# Editing a minibinder against a DUF2283 protein

The target is a DUF2283 domain-containing protein from an unclassified Mesorhizobium, and the sequence used here may be one domain of it. The site centers on a beta strand and the loop that follows it.

Target sequence: MSFEHLGRHYAIYMQSDVHRDGMALELMDETNHPHTLVLEVFYSDADGTLTLTAHREAVPLELVEMAASQARIRLPPADNRFGLSTG

Starting 90-residue minibinder: GFKFKVEVYSAGGKVTVDLTDANDEKVRVTVPEEYLEDLEGTVEIVVDRVKFIMQLAGELRTEEQVREFMEELREVAREKLREAKRELAQ

The two are predicted to dock like this:
Amino acid sequence: MSFEHLGRHYAIYMQSDVHRDGMALELMDETNHPHTLVLEVFYSDADGTLTLTAHREAVPLELVEMAASQARIRLPPADNRFGLSTG
Amino acid sequence: GFKFKVEVYSAGGKVTVDLTDANDEKVRVTVPEEYLEDLEGTVEIVVDRVKFIMQLAGELRTEEQVREFMEELREVAREKLREAKRELAQ
């Protein structure tokens, strides 16, 4: 998902790193190269929590709201493993 | 078939696979560069994770859609990851 806000270009990625036990939403600033990470919302498979990390100072509140809203739509809920177990 | 674009690049000891579909859904899977020593195993890891993310996003809703998507993605991902492996060996 790509969007513009106040003259900057952003993209939201659903990200999986094989070394991390979870999944992330990454909000990237793609206005210039190199692309920079602004916000990460991480879903932990270990305890089913969602946490937000800011990678830039003074993040506009509208970006935080966008990231949180999209995380609720795209990241697993706390019981996302329900129904995957055969037990 | 599914319309999607795949980009693969390496940086900082990692290989990243970016997929964008026709609905501008963007998926990113990152693996360590050394995973490319087992190319086919790495392809399956990447494809499986993309599938899972796409299903959570509602882009793949039926078993038939999943099967068709996976067949196309596997072919493209293998080609791109093989290219990345060759570039890292230089």
């Amino acid at each position: 998902m790509s969007f513009e806000h106040l003259g900057r270009h952003y993209a939201i990625y659903m990200q999986s790193d094989v070394h991390r036990d979870g999944m992330a939403l990454e909000l990237m600033d793609e206005t210039n190269h190199p692309h920079t990470l602004v916000l990460e919302v991480f879903y932990s498979d270990a305890d089913g929590t969602l946490t937000l990390t800011a990678h830039r100072e003074a993040v506009p509140l509208e970006l935080v709201e966008m990231a949180a809203s999209q995380a609720r739509i795209r990241l697993p809920p706390a019981d996302n493993r329900f129904g995957l177990s055969t037990g | 078939g599914f319309k999607f674009k795949v980009e693969v690049y390496s940086a900082g000891g990692k290989v990243t696979v970016d997929l964008t579909d026709a609905n501008d859904e963007k998926v990113r899977v990152t693996v360590p560069e050394e995973y490319l020593e087992d190319l086919e195993g790495t392809v399956e890891i990447v494809v499986d994770r993309v599938k899972f993310i796409m299903q959570l996003a509602g882009e793949l809703r039926t078993e038939e859609q999943v099967r068709e998507f996976m067949e196309e993605l596997r072919e493209v991902a293998r080609e791109k990851l093989r290219e990345a492996k060759r570039e890292l060996a230089q």

The binder's third strand pairs with the target through backbone hydrogen bonds to Met14, Ser16 and Val18, while its second helix lies against target Met14 and Met23. All structures and binding effects described here are computed predictions, not measurements.

## Asp18 to Leu, Glu25 to Ala, Val27 to Ala

Problem: Binder Glu25 forms a salt bridge with target Arg74, while Asp18 and Val27 graze target Tyr13 and Met14, respectively. What happens with leucine at 18 and alanine at the other two?

Solution: The mutant is predicted to be severely damaging, with no reliable binding pose. Losing the salt bridge may contribute, but the edits cannot be separated. The starting design remains the current lead.

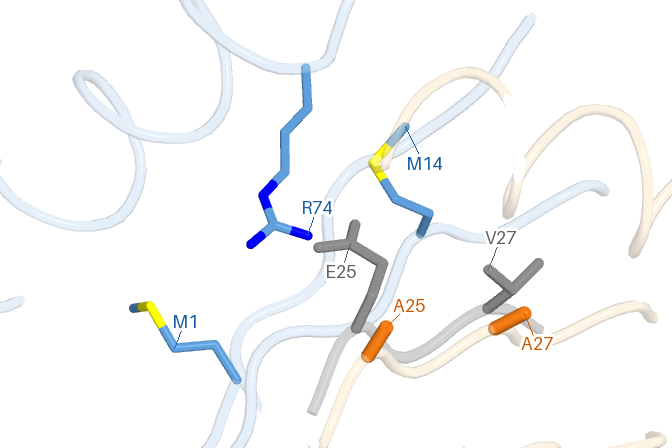
Glu25 to Ala and Val27 to Ala, with old side chains gray, new ones orange, and target Met1, Met14 and Arg74 blue. Only one of the repeated predictions is pictured each time, with dashes for its possible hydrogen bonds; only those that persist from model to model count as bonds in the text.

## Thr16 to Arg, Tyr35 to Asp, Leu56 to Asn

Problem: On the binder's helices, Tyr35 rests on target Val18 and Leu56 on target Met23. Thr16, in the second strand, has no lasting contact. How do three more polar residues fare?

Solution: The combination is computed to be favorable and becomes the current lead. Asp35 only brushes Val18, Arg16 and Asn56 make no stable contact, and binder Pro32 leaves Val18. These contacts do not explain the gain.

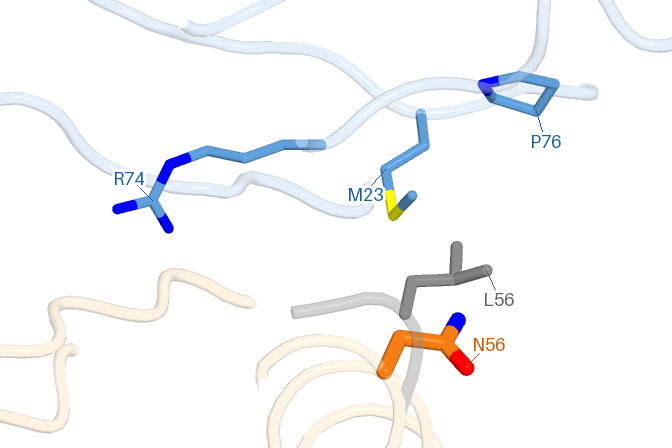
Leu56 to Asn, with target Met23, Arg74 and Pro76.

## Arg49 to Ile

Problem: Arg49, on the binder's second helix, hydrogen-bonds to target Ser16 and lies against Ser16 and Val18. What does a branched hydrocarbon do here?

Solution: The edit is predicted to be damaging. Ile49 has no lasting contact and the binder shifts, gaining contacts with target Gln15, His19 and Pro77 but losing a backbone bond to Val18. Arginine's reach and polar tip probably help position the binder.

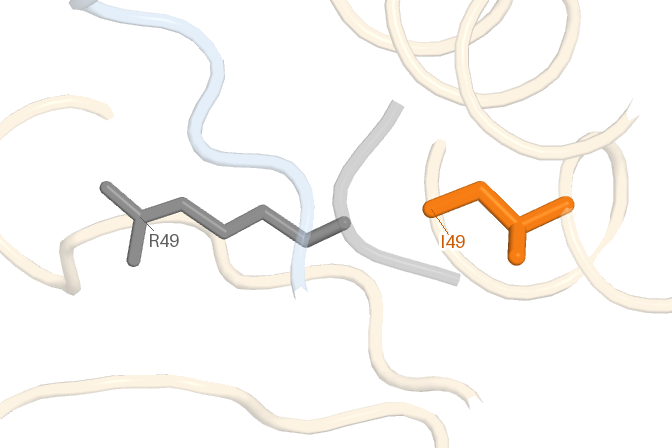
Arg49 to Ile, with the old binder laid onto the new pose.

## Val27 to Trp

Problem: Binder Val27, in the pairing strand, lightly touches target Tyr13 and Met14. How does a much larger side chain fare?

Solution: It is computed to be unfavorable. Trp27 presses against Met14, but binder Ile53 loses that contact, and binder Asp24 loses its hydrogen bonds to target Ser2. The ring seems to displace existing interactions.

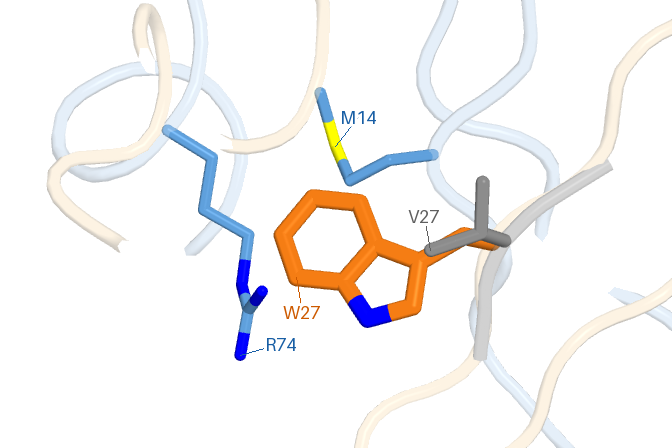
Val27 to Trp, with target Met14 and Arg74.

## Lys26 to Leu, Arg28 to Lys, Arg49 to Asn

Problem: Binder Lys26 lies over target Ala11 and Tyr13. Arg28 covers target Tyr13 and Gln15 and forms a salt bridge with Glu26, while Arg49 bonds to target Ser16. What if all three change?

Solution: The predicted effect is severely damaging, and no dependable pose emerges. Shorter replacements for the arginines may fail to reach their partners, though no single edit can be blamed.

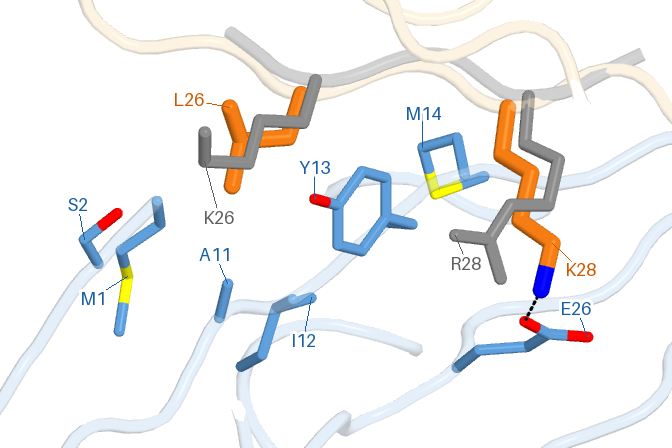
Lys26 to Leu and Arg28 to Lys, with target residues including Ala11, Tyr13 and Glu26.

## Ile53 to Lys

Problem: Binder Ile53, on the second helix, sits against target Met14 and Met23. What follows from a longer, charged side chain?

Solution: Lysine is computed to be strongly unfavorable. It keeps Met14 and reaches target Gln15 and Ser16, but leaves Met23. Putting a charge in this greasy patch is probably costly.

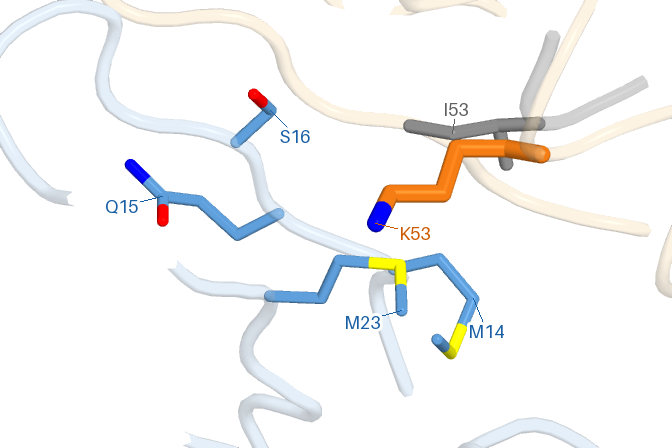
Ile53 to Lys, with target Met14, Gln15, Ser16 and Met23.

## Lys26 to Phe

Problem: Binder Lys26 contacts target Ala11 and Tyr13, and its backbone bonds to Met14. How does an aromatic ring compare?

Solution: This mutant is predicted to be damaging. Phe26 keeps those interactions and adds target Met1 and Ser2, so the contacts leave the decline unexplained.

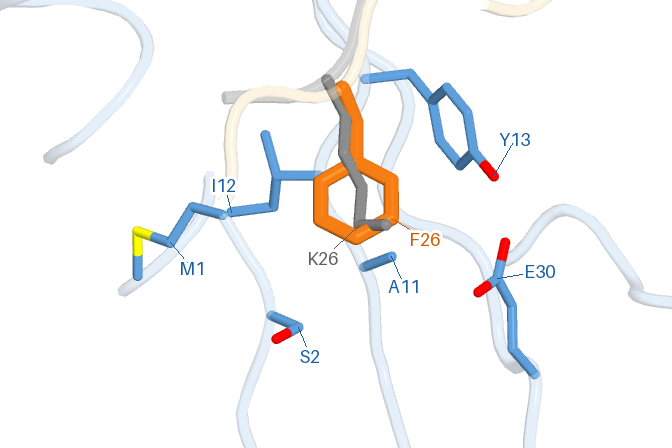
Lys26 to Phe, with target residues including Met1, Ser2, Ala11 and Tyr13.

## Pro32 to Leu

Problem: Binder Pro32 ends the pairing strand and rests against target His19. What does leucine change?

Solution: The edit is predicted to be advantageous and joins the current lead. Leu32 still meets His19, and binder Asp35 gains a hydrogen bond to it, although Arg49 packs less against target Ser16. Removing proline's rigid ring may let this segment settle around the histidine.

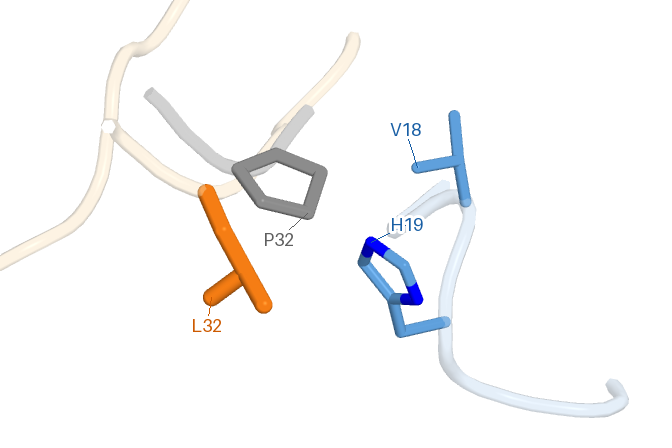
Pro32 to Leu, with target Val18 and His19.

## Asp35 to Phe, Arg49 to Ile, Asn56 to Gln

Problem: In the current lead, Asp35 hydrogen-bonds to target His19, Arg49 bonds to target Ser16, and Asn56 now touches target Pro77. What do two hydrophobic residues and a longer amide bring?

Solution: Together they are computed to be unfavorable. Phe35 finds target Val18, but binder Ile45 loses it, Ile49 only skims the surface, and Gln56 has no steady partner. The two lost hydrogen bonds are a plausible cause.

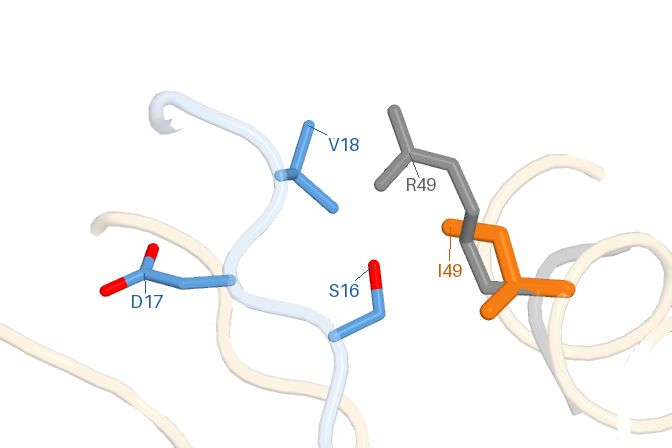
Arg49 to Ile, with target Ser16, Asp17 and Val18.

## Asp24 to Tyr, Leu32 to Ser, Asp35 to Gln

Problem: Binder Asp24 holds target Met1 and Ser2, while Leu32 and Asp35 meet target His19. What comes of editing both ends of the interface?

Solution: The mutant is predicted to be highly damaging. Tyr24 retains only the backbone bond to Met1, and Ser32 and Gln35 scarcely reach His19. Both ends probably loosen at once.

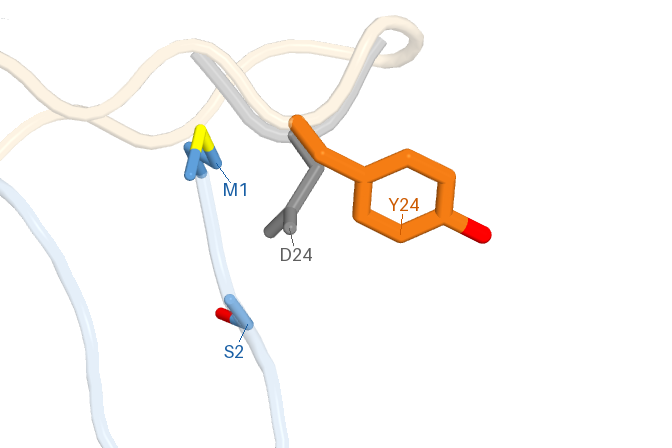
Asp24 to Tyr, with target Met1 and Ser2.

## Asn56 to Gln

Problem: Binder Asn56 lies against target Pro77. Does one extra methylene group matter on its own?

Solution: It is predicted to be tolerated, with about the same result, so the current lead keeps asparagine. Gln56 brushes target Met23 and several residues around Pro77, which suggests some freedom at this edge.

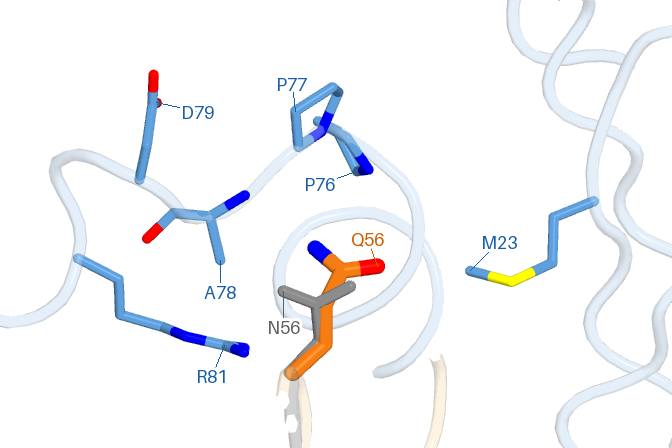
Asn56 to Gln, with target residues including Met23, Pro76, Pro77 and Ala78.

## Arg28 to Met, Val31 to Ala, Asn56 to Leu

Problem: Binder Arg28 pairs with the charge of target Glu26, Val31 touches target Val18, and Asn56 touches target Pro77. How does an entirely nonpolar set compare?

Solution: The set is computed to be unfavorable. Binder Met28 fits against target Tyr13, Gln15, Glu26 and Met28, Ala31 keeps Val18, and Leu56 returns to target Met23. The salt bridge to Glu26 disappears, as does one between binder Lys14 and target Asp17, and the added packing may not repay those losses.

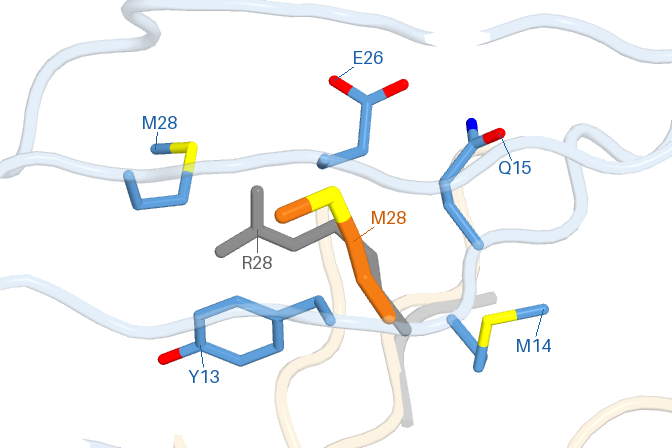
Arg28 to Met, with target Tyr13, Met14, Gln15, Glu26 and Met28.

## Arg28 to Gln, Asp35 to Ser, Phe52 to Tyr

Problem: Binder Arg28 and Asp35 make polar contacts with target Glu26 and His19, and Phe52 leans on target Pro77. What if both charges go and the ring gains a hydroxyl?

Solution: The computed outcome is strongly unfavorable. Gln28 preserves the strand pairing without the salt bridge, Ser35 lets go of His19, and Tyr52 moves to target Met23. Backbone pairing alone seems insufficient, though each edit's share is unknown.

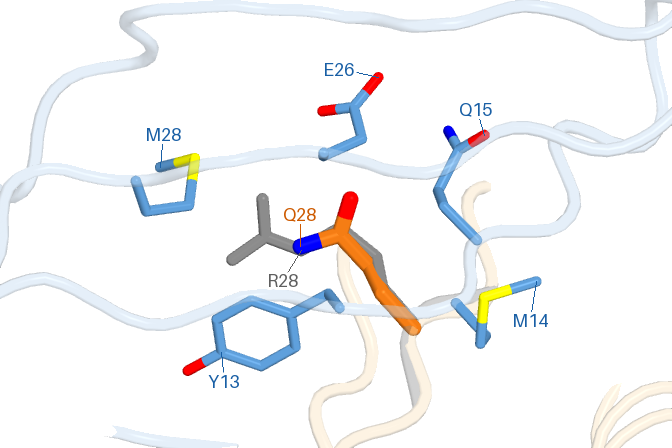
Arg28 to Gln, with target residues including Tyr13, Gln15 and Glu26.

## Asp18 to Ile

Problem: Asp18, in the binder's second strand, rests against target Tyr13 in the current lead. How does a hydrophobic neighbor suit that ring?

Solution: Isoleucine is predicted to be severely damaging. It hardly touches Tyr13, and binder Arg28 also loses contact with the ring. Aspartate may help hold that arginine in place, which would also fit the earlier mutant containing Leu18.

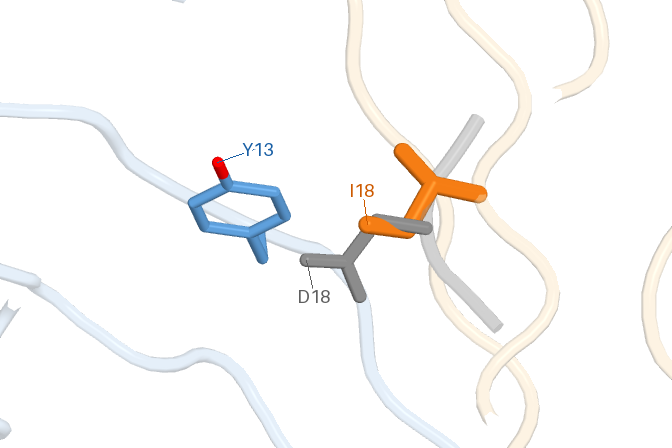
Asp18 to Ile, with target Tyr13.

## Ile53 to Phe

Problem: Binder Ile53 contacts target Met14 and Met23. What happens with a larger side chain that stays nonpolar?

Solution: The swap is predicted to be tolerated, with no clear gain, and isoleucine stays. Phe53 keeps both methionines and adds target Gln15 and Ser16. Set beside the lysine mutant, this suggests that hydrophobicity matters more here than exact shape.

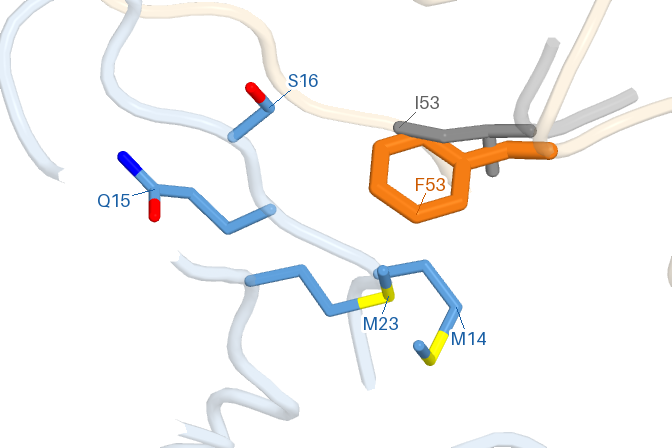
Ile53 to Phe, with target Met14, Gln15, Ser16 and Met23.

## Arg49 to Val

Problem: Binder Arg49 still bonds to target Ser16 and touches Val18. How does a small nonpolar residue fare?

Solution: Valine is computed to be strongly unfavorable, and the binder cannot be placed with confidence. Like isoleucine, it probably lacks the reach and hydrogen bonding this position uses.

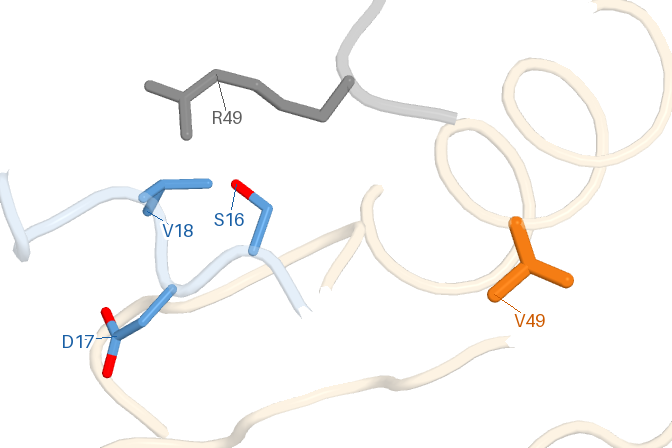
Arg49 to Val, laid onto the earlier design's pose, with target Ser16, Asp17 and Val18.

## Val29 to Ala

Problem: Binder Val29, in the pairing strand, makes only glancing contact with target Ser16 and Val18. What does trimming it do?

Solution: The edit is predicted to be highly damaging. Ala29 grazes only Ser16, and binder Ile53 picks up target Gln15. Such small contact changes explain little, but valine favors beta structure and may support the strand or the binder's core.

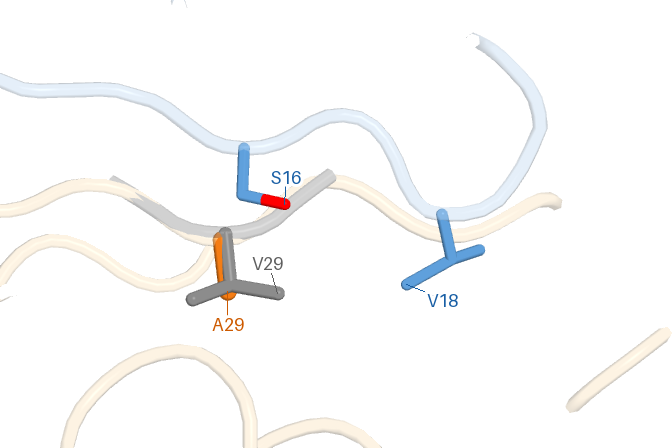
Val29 to Ala, with target Ser16 and Val18.

## What this target wants from a binder

The best design carries Thr16 to Arg, Pro32 to Leu, Tyr35 to Asp and Leu56 to Asn. It is computed to be far more favorable than the start, with a confidently modelled interface.

Final sequence: GFKFKVEVYSAGGKVRVDLTDANDEKVRVTVLEEDLEDLEGTVEIVVDRVKFIMQNAGELRTEEQVREFMEELREVAREKLREAKRELAQ

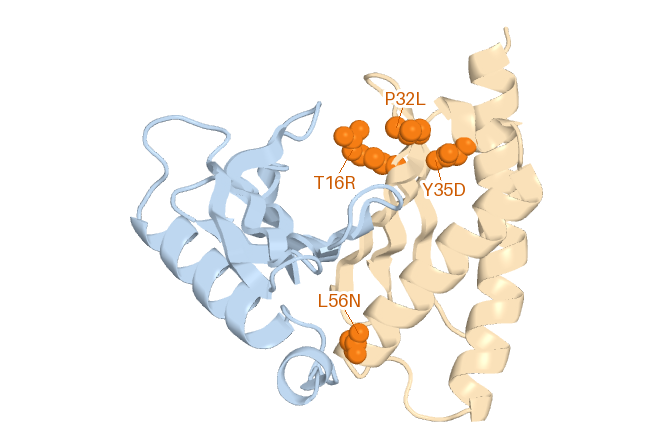
The final complex, with the target pale blue, the binder pale orange, and side chains that differ from the start as orange spheres.

The predictions favor a binder strand that pairs with the target's backbone from Met14 to Val18, supported by specific polar side chains. On the binder, these are Asp24 for target Met1 and Ser2, Arg28 for Glu26, Asp18 beside Tyr13, and a long Arg49 for Ser16. They also favor Leu32 and Asp35 around target His19, and isoleucine or phenylalanine at binder position 53 against target Met14 and Met23. Binder position 56 accepts either amide.

The predictions argue against lysine at binder position 53, short hydrophobic residues at 18 or 49, bulky aromatics at 26 or 27, and trimming Val29. Extra nonpolar contact is not expected to help when it costs a hydrogen bond or salt bridge.